Researcher: The site on the bacterial small ribosomal subunit protein uS10 combines an exposed stretch of backbone, nonpolar side chains and nearby charges. A binder has to make up for the water it displaces from each.

The target sequence is: MEKIRVKVFSYDYRLLEESVKTIMAQLSHKGIVITGPIILPTKRKLYTVLRSPHADKKSREQFETKIHKRMIEIKNPTKEVMNILRDISLPAGIDITVKDLSQ

The starting minibinder, 83 residues long, is: GYENVKKIESYLTYDKGYDRYLVSVIITLKSGRVLDQPFGYIKKSNNYEELKELAREFLEEQADVLEEILEEVLEEVEEEEAQ

The predicted pose of the binder on its target:
Amino acid sequence: MEKIRVKVFSYDYRLLEESVKTIMAQLSHKGIVITGPIILPTKRKLYTVLRSPHADKKSREQFETKIHKRMIEIKNPTKEVMNILRDISLPAGIDITVKDLSQ
Amino acid sequence: GYENVKKIESYLTYDKGYDRYLVSVIITLKSGRVLDQPFGYIKKSNNYEELKELAREFLEEQADVLEEILEEVLEEVEEEEAQ
């Protein structure tokens, strides 16, 4: 059975949820089988920021950001599905990767 | 992986905002620690038996993804407890 996985990433939880919804809506018009969305683990990133040009290391601050991730799986994708995914317009701050699980 | 896991259970929560159900996994460790891990969404059904079947099928079809997620979660727990 031929399958692809579409992973969607964003620092903005609300933007991510809306973007996933948009992707699924655009694909659902083609009668394909879509599974998910699946909630992938959130990545935490720590940043060290200097408060001034002359601040020593003890005056540094750490900020935490979260990378939210979702995945959908599409069974038996057609060329039209692949074209939609390639050409889809999403807001800035959304990253998409597509992985083919054929075989 | 799973050698410290006592049992794994699933449950459903209704997501009113998107009119769908969230499938969540509860992991009970042999230590007694309980982890509550959201997994993914399935479409709503007003038929409870159909909804249970949809959830079961979703978990089975995505078992490889669930295993990857649980391994990552369990690794994070081990790192947390080692600190």
């Amino acid at each position: 059975m031929e399958k692809i996985r579409v992973k969607v990433f964003s620092y903005d939880y609300r933007l991510l949820e809306e973007s996933v919804k948009t992707i699924m809506a655009q694909l659902s018009h083609k009668g394909i089988v879509i599974t998910g969305p699946i909630i992938l683990p959130t990545k935490r990133k720590l940043y060290t920021v200097l408060r001034s040009p002359h601040a020593d290391k003890k005056s540094r601050e750490q900020f935490e950001t979260k990378i939210h991730k979702r995945m959908i799986e599409i069974k038996n994708p057609t060329k039209e599905v692949m074209n939609i995914l390639r050409d889809i317009s999403l807001p800035a701050g959304i990253d998409i990767t597509v992985k083919d699980l054929s075989q | 992986g799973y050698e410290n896991v006592k049992k794994i259970e699933s449950y459903l929560t209704y997501d009113k905002g998107y009119d769908r159900y969230l499938v969540s996994v509860i992991i009970t460790l042999k230590s007694g620690r309980v982890l509550d891990q959201p997994f993914g969404y399935i479409k709503k059904s007003n038929n409870y038996e159909e909804l249970k079947e949809l959830a079961r099928e979703f978990l089975e079809e995505q078992a490889d993804v669930l295993e990857e997620i649980l391994e990552e979660v369990l690794e994070e727990v081990e790192e947390e407890e080692a600190q």

How do they meet?

Modeller: All structures and binding effects here are computed, not measured. The binder's third strand forms backbone hydrogen bonds with target Pro37 and Ile39. Its first helix covers target Ile38 and its neighbours, with salt bridges to target Arg5, Lys43 and Lys75.

Researcher: Binder Gln37, in the third strand, has no lasting contact with the target. Does Q37K make this a better binder?

Modeller: No, it is predicted to be a much worse one, so we keep the starting design. No reliable bound arrangement emerges, and the contacts don't explain why.

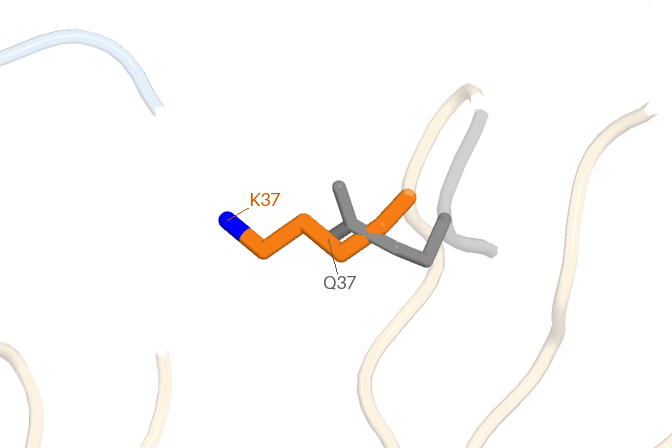
Q37K is shown with the old side chain in gray and the new in orange; target residues, blue in close-ups, are too distant to appear here. Only one of the repeated predictions is pictured each time, with dashes for its possible hydrogen bonds; a bond that most other predictions lack is treated as absent in the text.

Researcher: Binder Asp64, on the helix, forms the salt bridge with target Arg5. If the starting design acquires D64F, which way would binding move?

Modeller: Most likely sharply downward, so Asp64 stays. The binder can't be placed with confidence. Phenylalanine cannot pair with arginine as a carboxylate does, which may account for the loss.

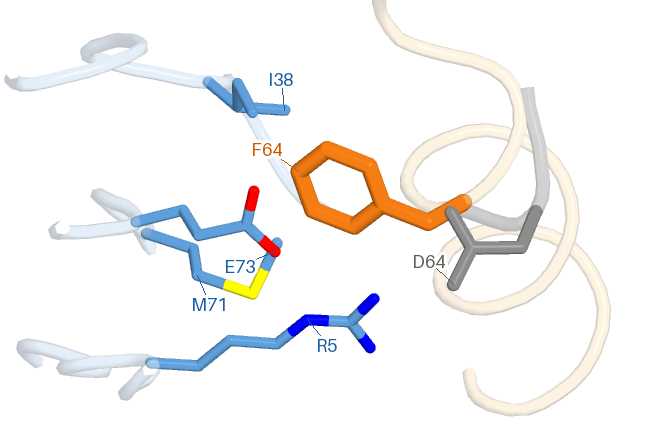
D64F is shown with target Arg5, Ile38, Met71 and Glu73.

Researcher: Binder Phe39, in the third strand, rests against target Ile38 and shares a backbone hydrogen bond with target Ile39. Estimate whether F39M improves, impairs or maintains binding.

Modeller: It likely impairs binding severely and is dropped. There is no dependable complex to inspect, but a flexible methionine may brace the strand less well than a flat ring.

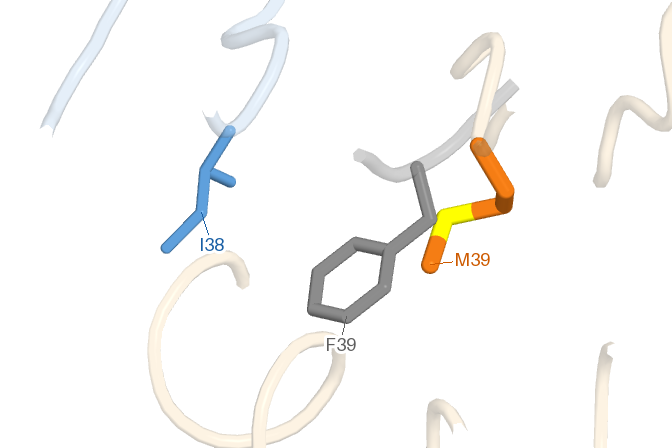
F39M is shown beside target Ile38.

Researcher: Binder Ile69, on the helix, touches target Leu40 and Pro41. Suppose I69V were present. Would this become a poorer binder?

Modeller: No, the prediction is a better one, making this the best design so far. Valine only grazes target residues 38 to 41, and the binder shifts. Binder Gln37 now hydrogen bonds to the backbone of target Ile39 and touches target Pro41, while binder Pro38 meets target Ile39. Binder Arg20 loses its salt bridge to target Glu17, binder Tyr41 its backbone bond to target Pro37, and binder Phe58 its contact with target Thr35. The gain may come from this reseating more than from valine's own contacts.

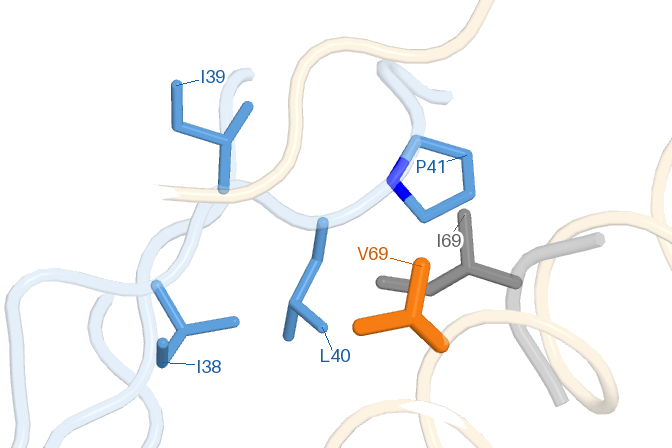
I69V is shown with target Ile38, Ile39, Leu40 and Pro41.

Researcher: With I69V carried forward, binder Phe39 still lies against target Ile38 and bonds to the backbone of target Ile39. Does F39L make a better binder?

Modeller: No, a far worse one in the prediction, with no convincing placement, so Phe39 stays. Leucine and methionine are both nonpolar, which suggests that hydrophobicity alone is not enough here.

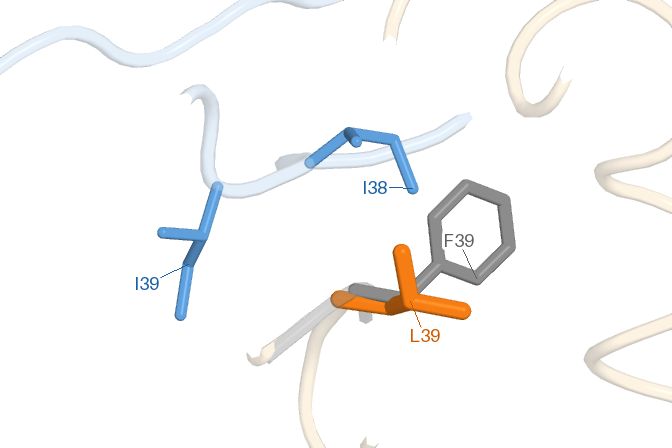
F39L is shown with target Ile38 and Ile39.

Researcher: Binder Val65, on the helix, touches target Ile38. If the best design so far acquires V65E, where would binding go?

Modeller: Steeply downward, most likely, and we keep valine. The bound geometry becomes uncertain. A carboxylate against isoleucine would probably give up water without adequate compensation.

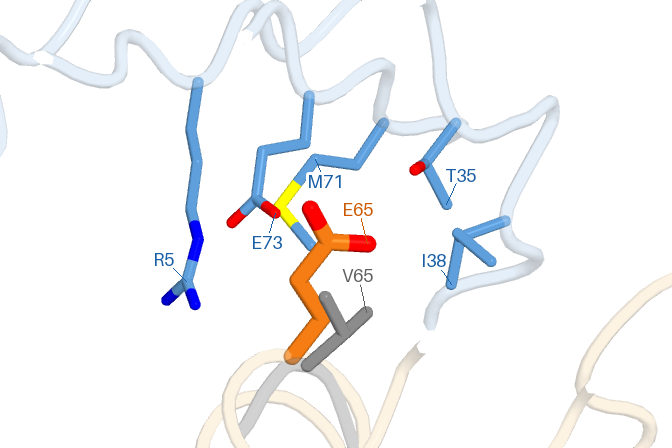
V65E is overlaid on the earlier design's pose, with target Arg5, Thr35, Ile38, Met71 and Glu73.

Researcher: Binder Asp64 now pairs with target Lys3 and Arg5, but sits near the like charge of target Glu73. Would you expect D64N to improve, impair or maintain binding?

Modeller: I expect it to impair binding greatly, so it is set aside. No trustworthy complex appears. Asparagine keeps roughly the shape but removes the charge, suggesting that the salt bridges outweigh the repulsion.

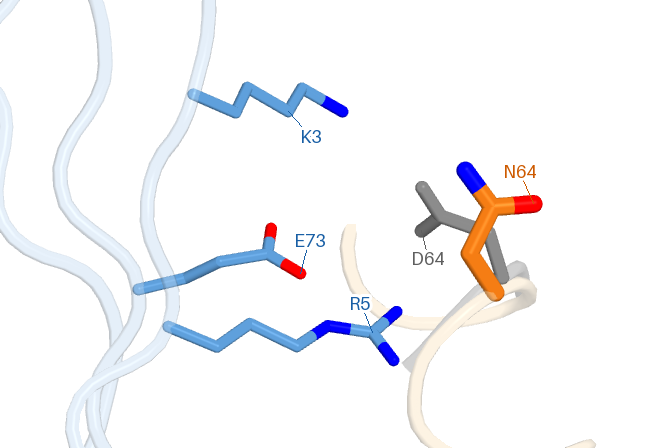
D64N is shown with target Lys3, Arg5 and Glu73.

Researcher: Further along the helix, binder Glu72 forms salt bridges with target Lys7 and Lys69 and touches target Pro41. Would E72I give a poorer binder?

Modeller: Yes, a much poorer one is predicted, and Glu72 stays. The binder has no clear position on the target. Isoleucine could offer nonpolar contact to the proline, but presumably cannot replace the attraction to the lysines.

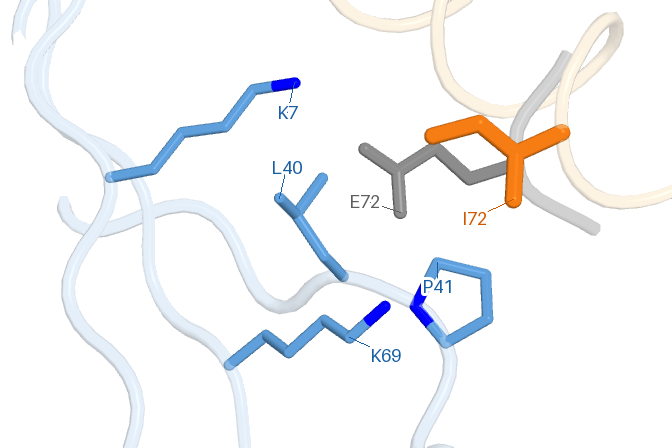
E72I is shown with target Lys7, Leu40, Pro41 and Lys69.

Researcher: Binder Tyr18, in a loop, touches target Lys21 in the starting design but has no consistent partner now. Does Y18W make a better binder?

Modeller: Yes, a far better one by prediction, so Y18W+I69V becomes the best design so far. Tryptophan lies across target Val20, Lys21, Met24 and Pro37, and the binder moves again. The backbone of binder Gly17 hydrogen bonds to target Lys21, binder Arg20 bonds to the backbone of target Gly36, and binder Tyr41 regains its backbone bond to target Pro37. The contacts gained earlier by binder Gln37 and Pro38 are lost. The larger ring probably anchors the loop by spanning the target's helix and neighbouring proline.

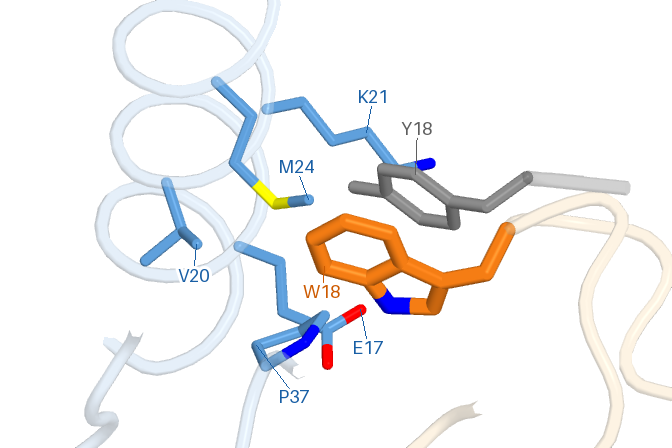
Y18W is shown with the old binder overlaid on the new pose, beside target Glu17, Val20, Lys21, Met24 and Pro37.

Researcher: Binder Phe58, on the helix, covers target Thr35 and Ile38. With F58I added, which way would binding move?

Modeller: Most likely a long way down, so Phe58 is kept. Isoleucine makes no persistent contact, and the binder shifts. Although binder Gln37, Pro38 and Asp64 pick up contacts, binder Gly17 loses its hydrogen bond and binder Trp18 leaves target Val20 and Met24. The phenyl ring's reach may help hold the orientation that seats the loop.

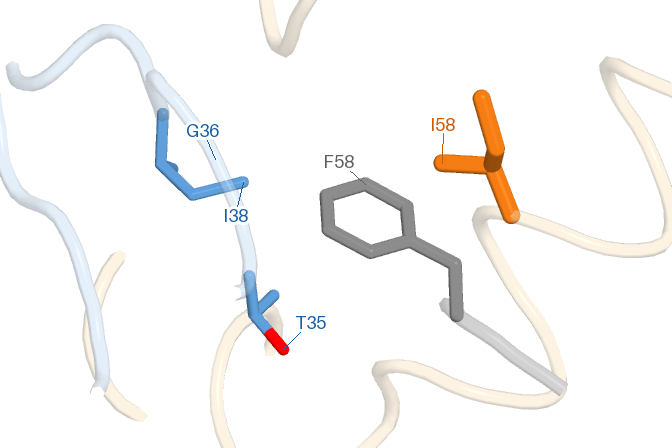
F58I is shown with target Thr35, Gly36 and Ile38.

Researcher: Binder Arg20, in the second strand, hydrogen bonds to the backbone of target Gly36. Estimate whether R20M improves, impairs or maintains binding.

Modeller: It likely improves binding, and Y18W+R20M+I69V is now the best design so far. Methionine just brushes target Gly36 and Pro37, and binder Trp18 loses contact with target Met24, so the contacts don't explain the gain. Possibly a neutral side chain costs less to remove from water here.

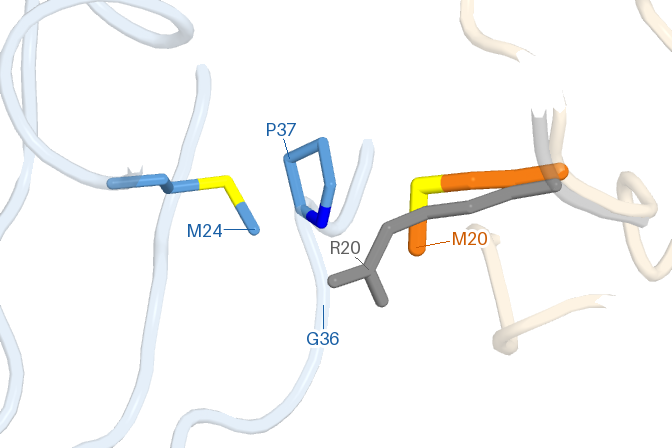
R20M is shown with target Met24, Gly36 and Pro37.

Researcher: Binder Tyr41, in the third strand, lies against target Pro37 and Ile39 and shares a backbone bond with that proline. Suppose Y41E were present. Would the binder be poorer?

Modeller: Yes, far poorer as modelled, with no credible docked structure, so tyrosine stays. Glutamate could still make the backbone bond, so the likelier problem is replacing a ring with a charge on a nonpolar surface.

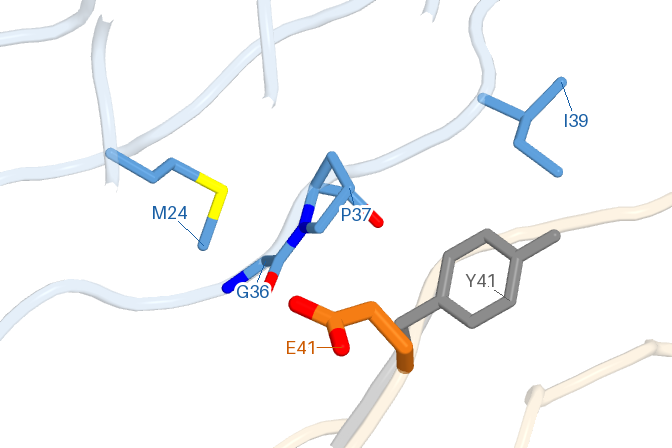
Y41E is overlaid on the earlier design's pose, with target Met24, Gly36, Pro37 and Ile39.

Researcher: Binder Val69 now rests on target Pro41. Does V69M make a better binder?

Modeller: No, predicted binding is about the same, and we keep valine. Methionine touches the same proline. Since this longer side chain is tolerated, the earlier gain from valine probably isn't a simple preference for small size.

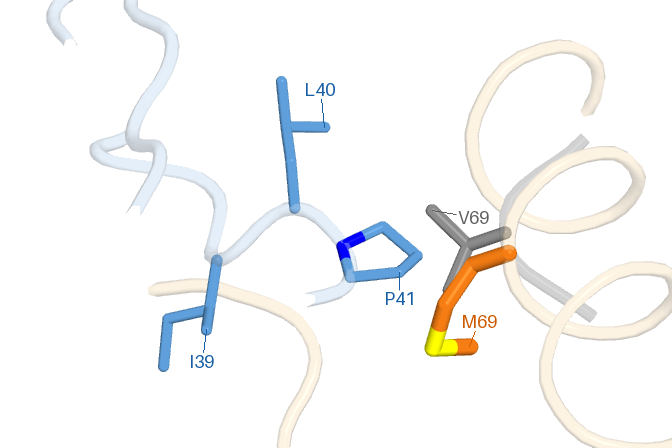
V69M is shown with target Ile39, Leu40 and Pro41.

Researcher: Binder Trp18 now contacts target Glu17, Val20, Lys21 and Pro37, and hydrogen bonds to that glutamate. If the design acquires W18K, where would binding go?

Modeller: Sharply downward, most likely, so Trp18 stays. Lysine forms a salt bridge with target Glu17, but the ring's packing is gone. The binder shifts, gaining contacts through its Gln37, Pro38 and Asp64, while its Gly17 releases target Lys21 and its Tyr41 releases target Pro37. An ion pair seems a poor substitute for broad aromatic contact here.

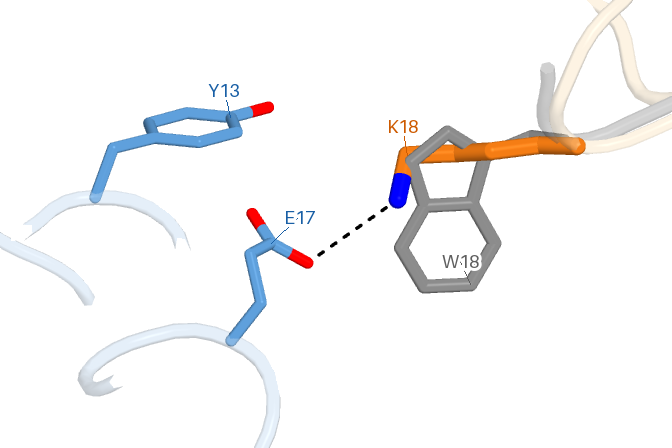
W18K is shown with the old binder overlaid on the new pose, beside target Tyr13 and Glu17.

Researcher: Binder Phe39 retains its contact with target Ile38 and its backbone bond to target Ile39. Would F39I improve, impair or maintain binding?

Modeller: It likely impairs binding and is not kept. The backbone bond survives and binder Pro38 settles against target Ile39, but the packing against target Ile38 disappears. As with methionine and leucine, an aliphatic side chain apparently cannot match the ring's fit.

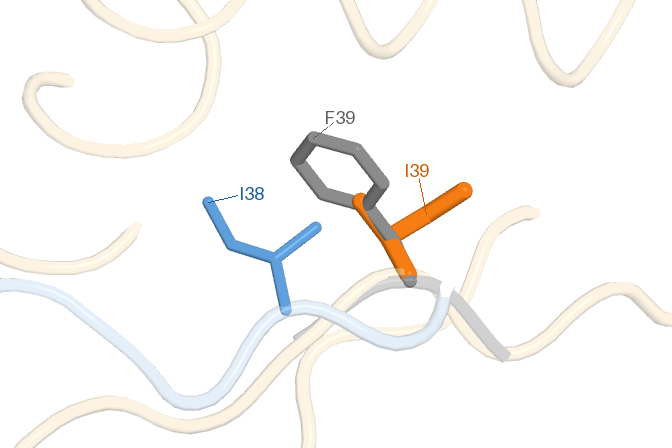
F39I is shown beside target Ile38.

Researcher: Binder Val65 now sits against target Met71. Suppose V65W were present. Would this be a poorer binder?

Modeller: Yes, a much poorer one is expected, so valine stays. Tryptophan reaches target Arg5, Lys7, Leu40 and Met71, but touching more need not mean fitting better. Its bulk may crowd the space between the binder's helix and the target.

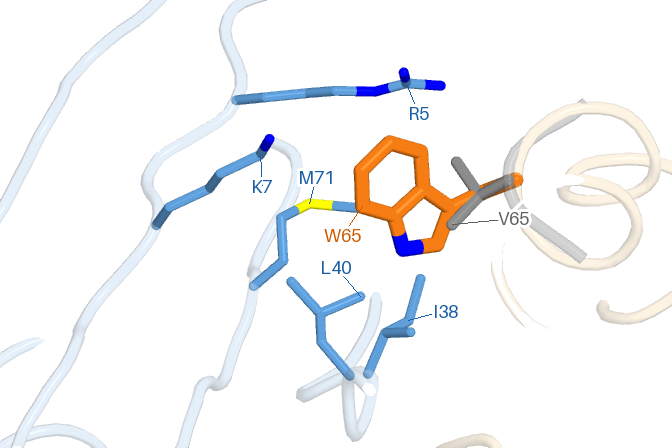
V65W is shown with target Arg5, Lys7, Ile38, Leu40 and Met71.

Researcher: Binder Tyr41 still covers target Pro37 and Ile39, with its backbone bond to the proline. Does Y41D make a better binder?

Modeller: No, it is predicted to be far worse and is discarded. No binding mode is well supported. As with glutamate, lost ring packing and a charge beside nonpolar residues are the probable causes.

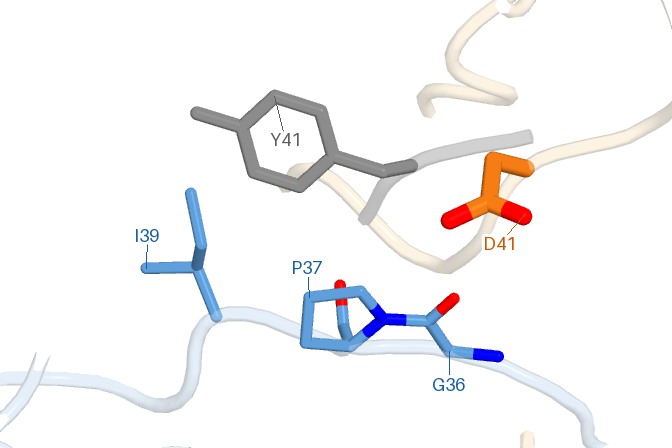
Y41D is shown with target Gly36, Pro37 and Ile39.

Researcher: Binder Pro38, in the third strand, only skims target Ile39. If the best design so far acquires P38D, which way would binding move?

Modeller: Probably nowhere; the prediction stays about flat, and proline is kept. Aspartate makes the same glancing contact, so this side chain seems to contribute little to the interface.

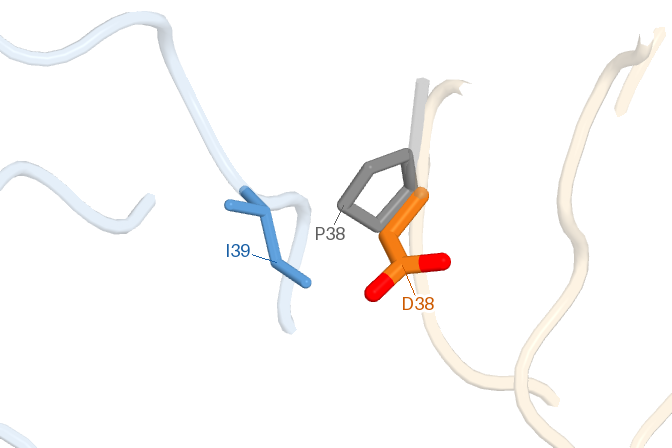
P38D is shown beside target Ile39.

Researcher: Which design is best overall?

Modeller: Y18W+R20M+I69V, which has a confidently modelled interface and is predicted to bind far better than the start.

Its sequence is: GYENVKKIESYLTYDKGWDMYLVSVIITLKSGRVLDQPFGYIKKSNNYEELKELAREFLEEQADVLEEVLEEVLEEVEEEEAQ

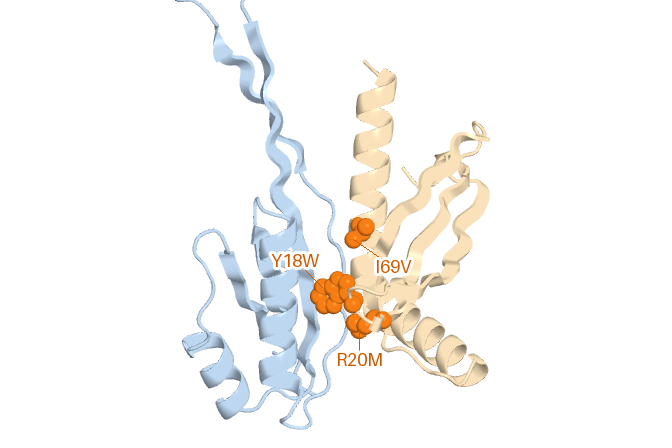
The whole final complex is shown with the target in pale blue, the binder in pale orange and the side chains that differ from the start as orange spheres.

Researcher: What does this target want from a binder?

Modeller: The predictions favor a strand that pairs with the backbone of target Pro37 and Ile39, surrounded by aromatic side chains. Binder Phe39 and Phe58 cover target Ile38, binder Tyr41 covers target Pro37 and Ile39, and binder Trp18 extends the interface onto the target's helix around Val20 and Lys21.

On the binder's helix, they favor a compact nonpolar residue at 65, an acid at 64 facing target Arg5, and glutamate over isoleucine at 72, although that glutamate's salt bridges are absent from the final model. Binder Glu61 and Gln62 make polar contacts with target Lys75 and Glu73 respectively, but no substitution tests them. Methionine is preferred to arginine at binder position 20, while 69 accepts valine or methionine and 38 accepts proline or aspartate.

In the binder, the predictions argue against trading the interface rings for aliphatic or charged side chains, neutralizing Asp64, putting an acid or a bulky ring at 65, and placing lysine at 37.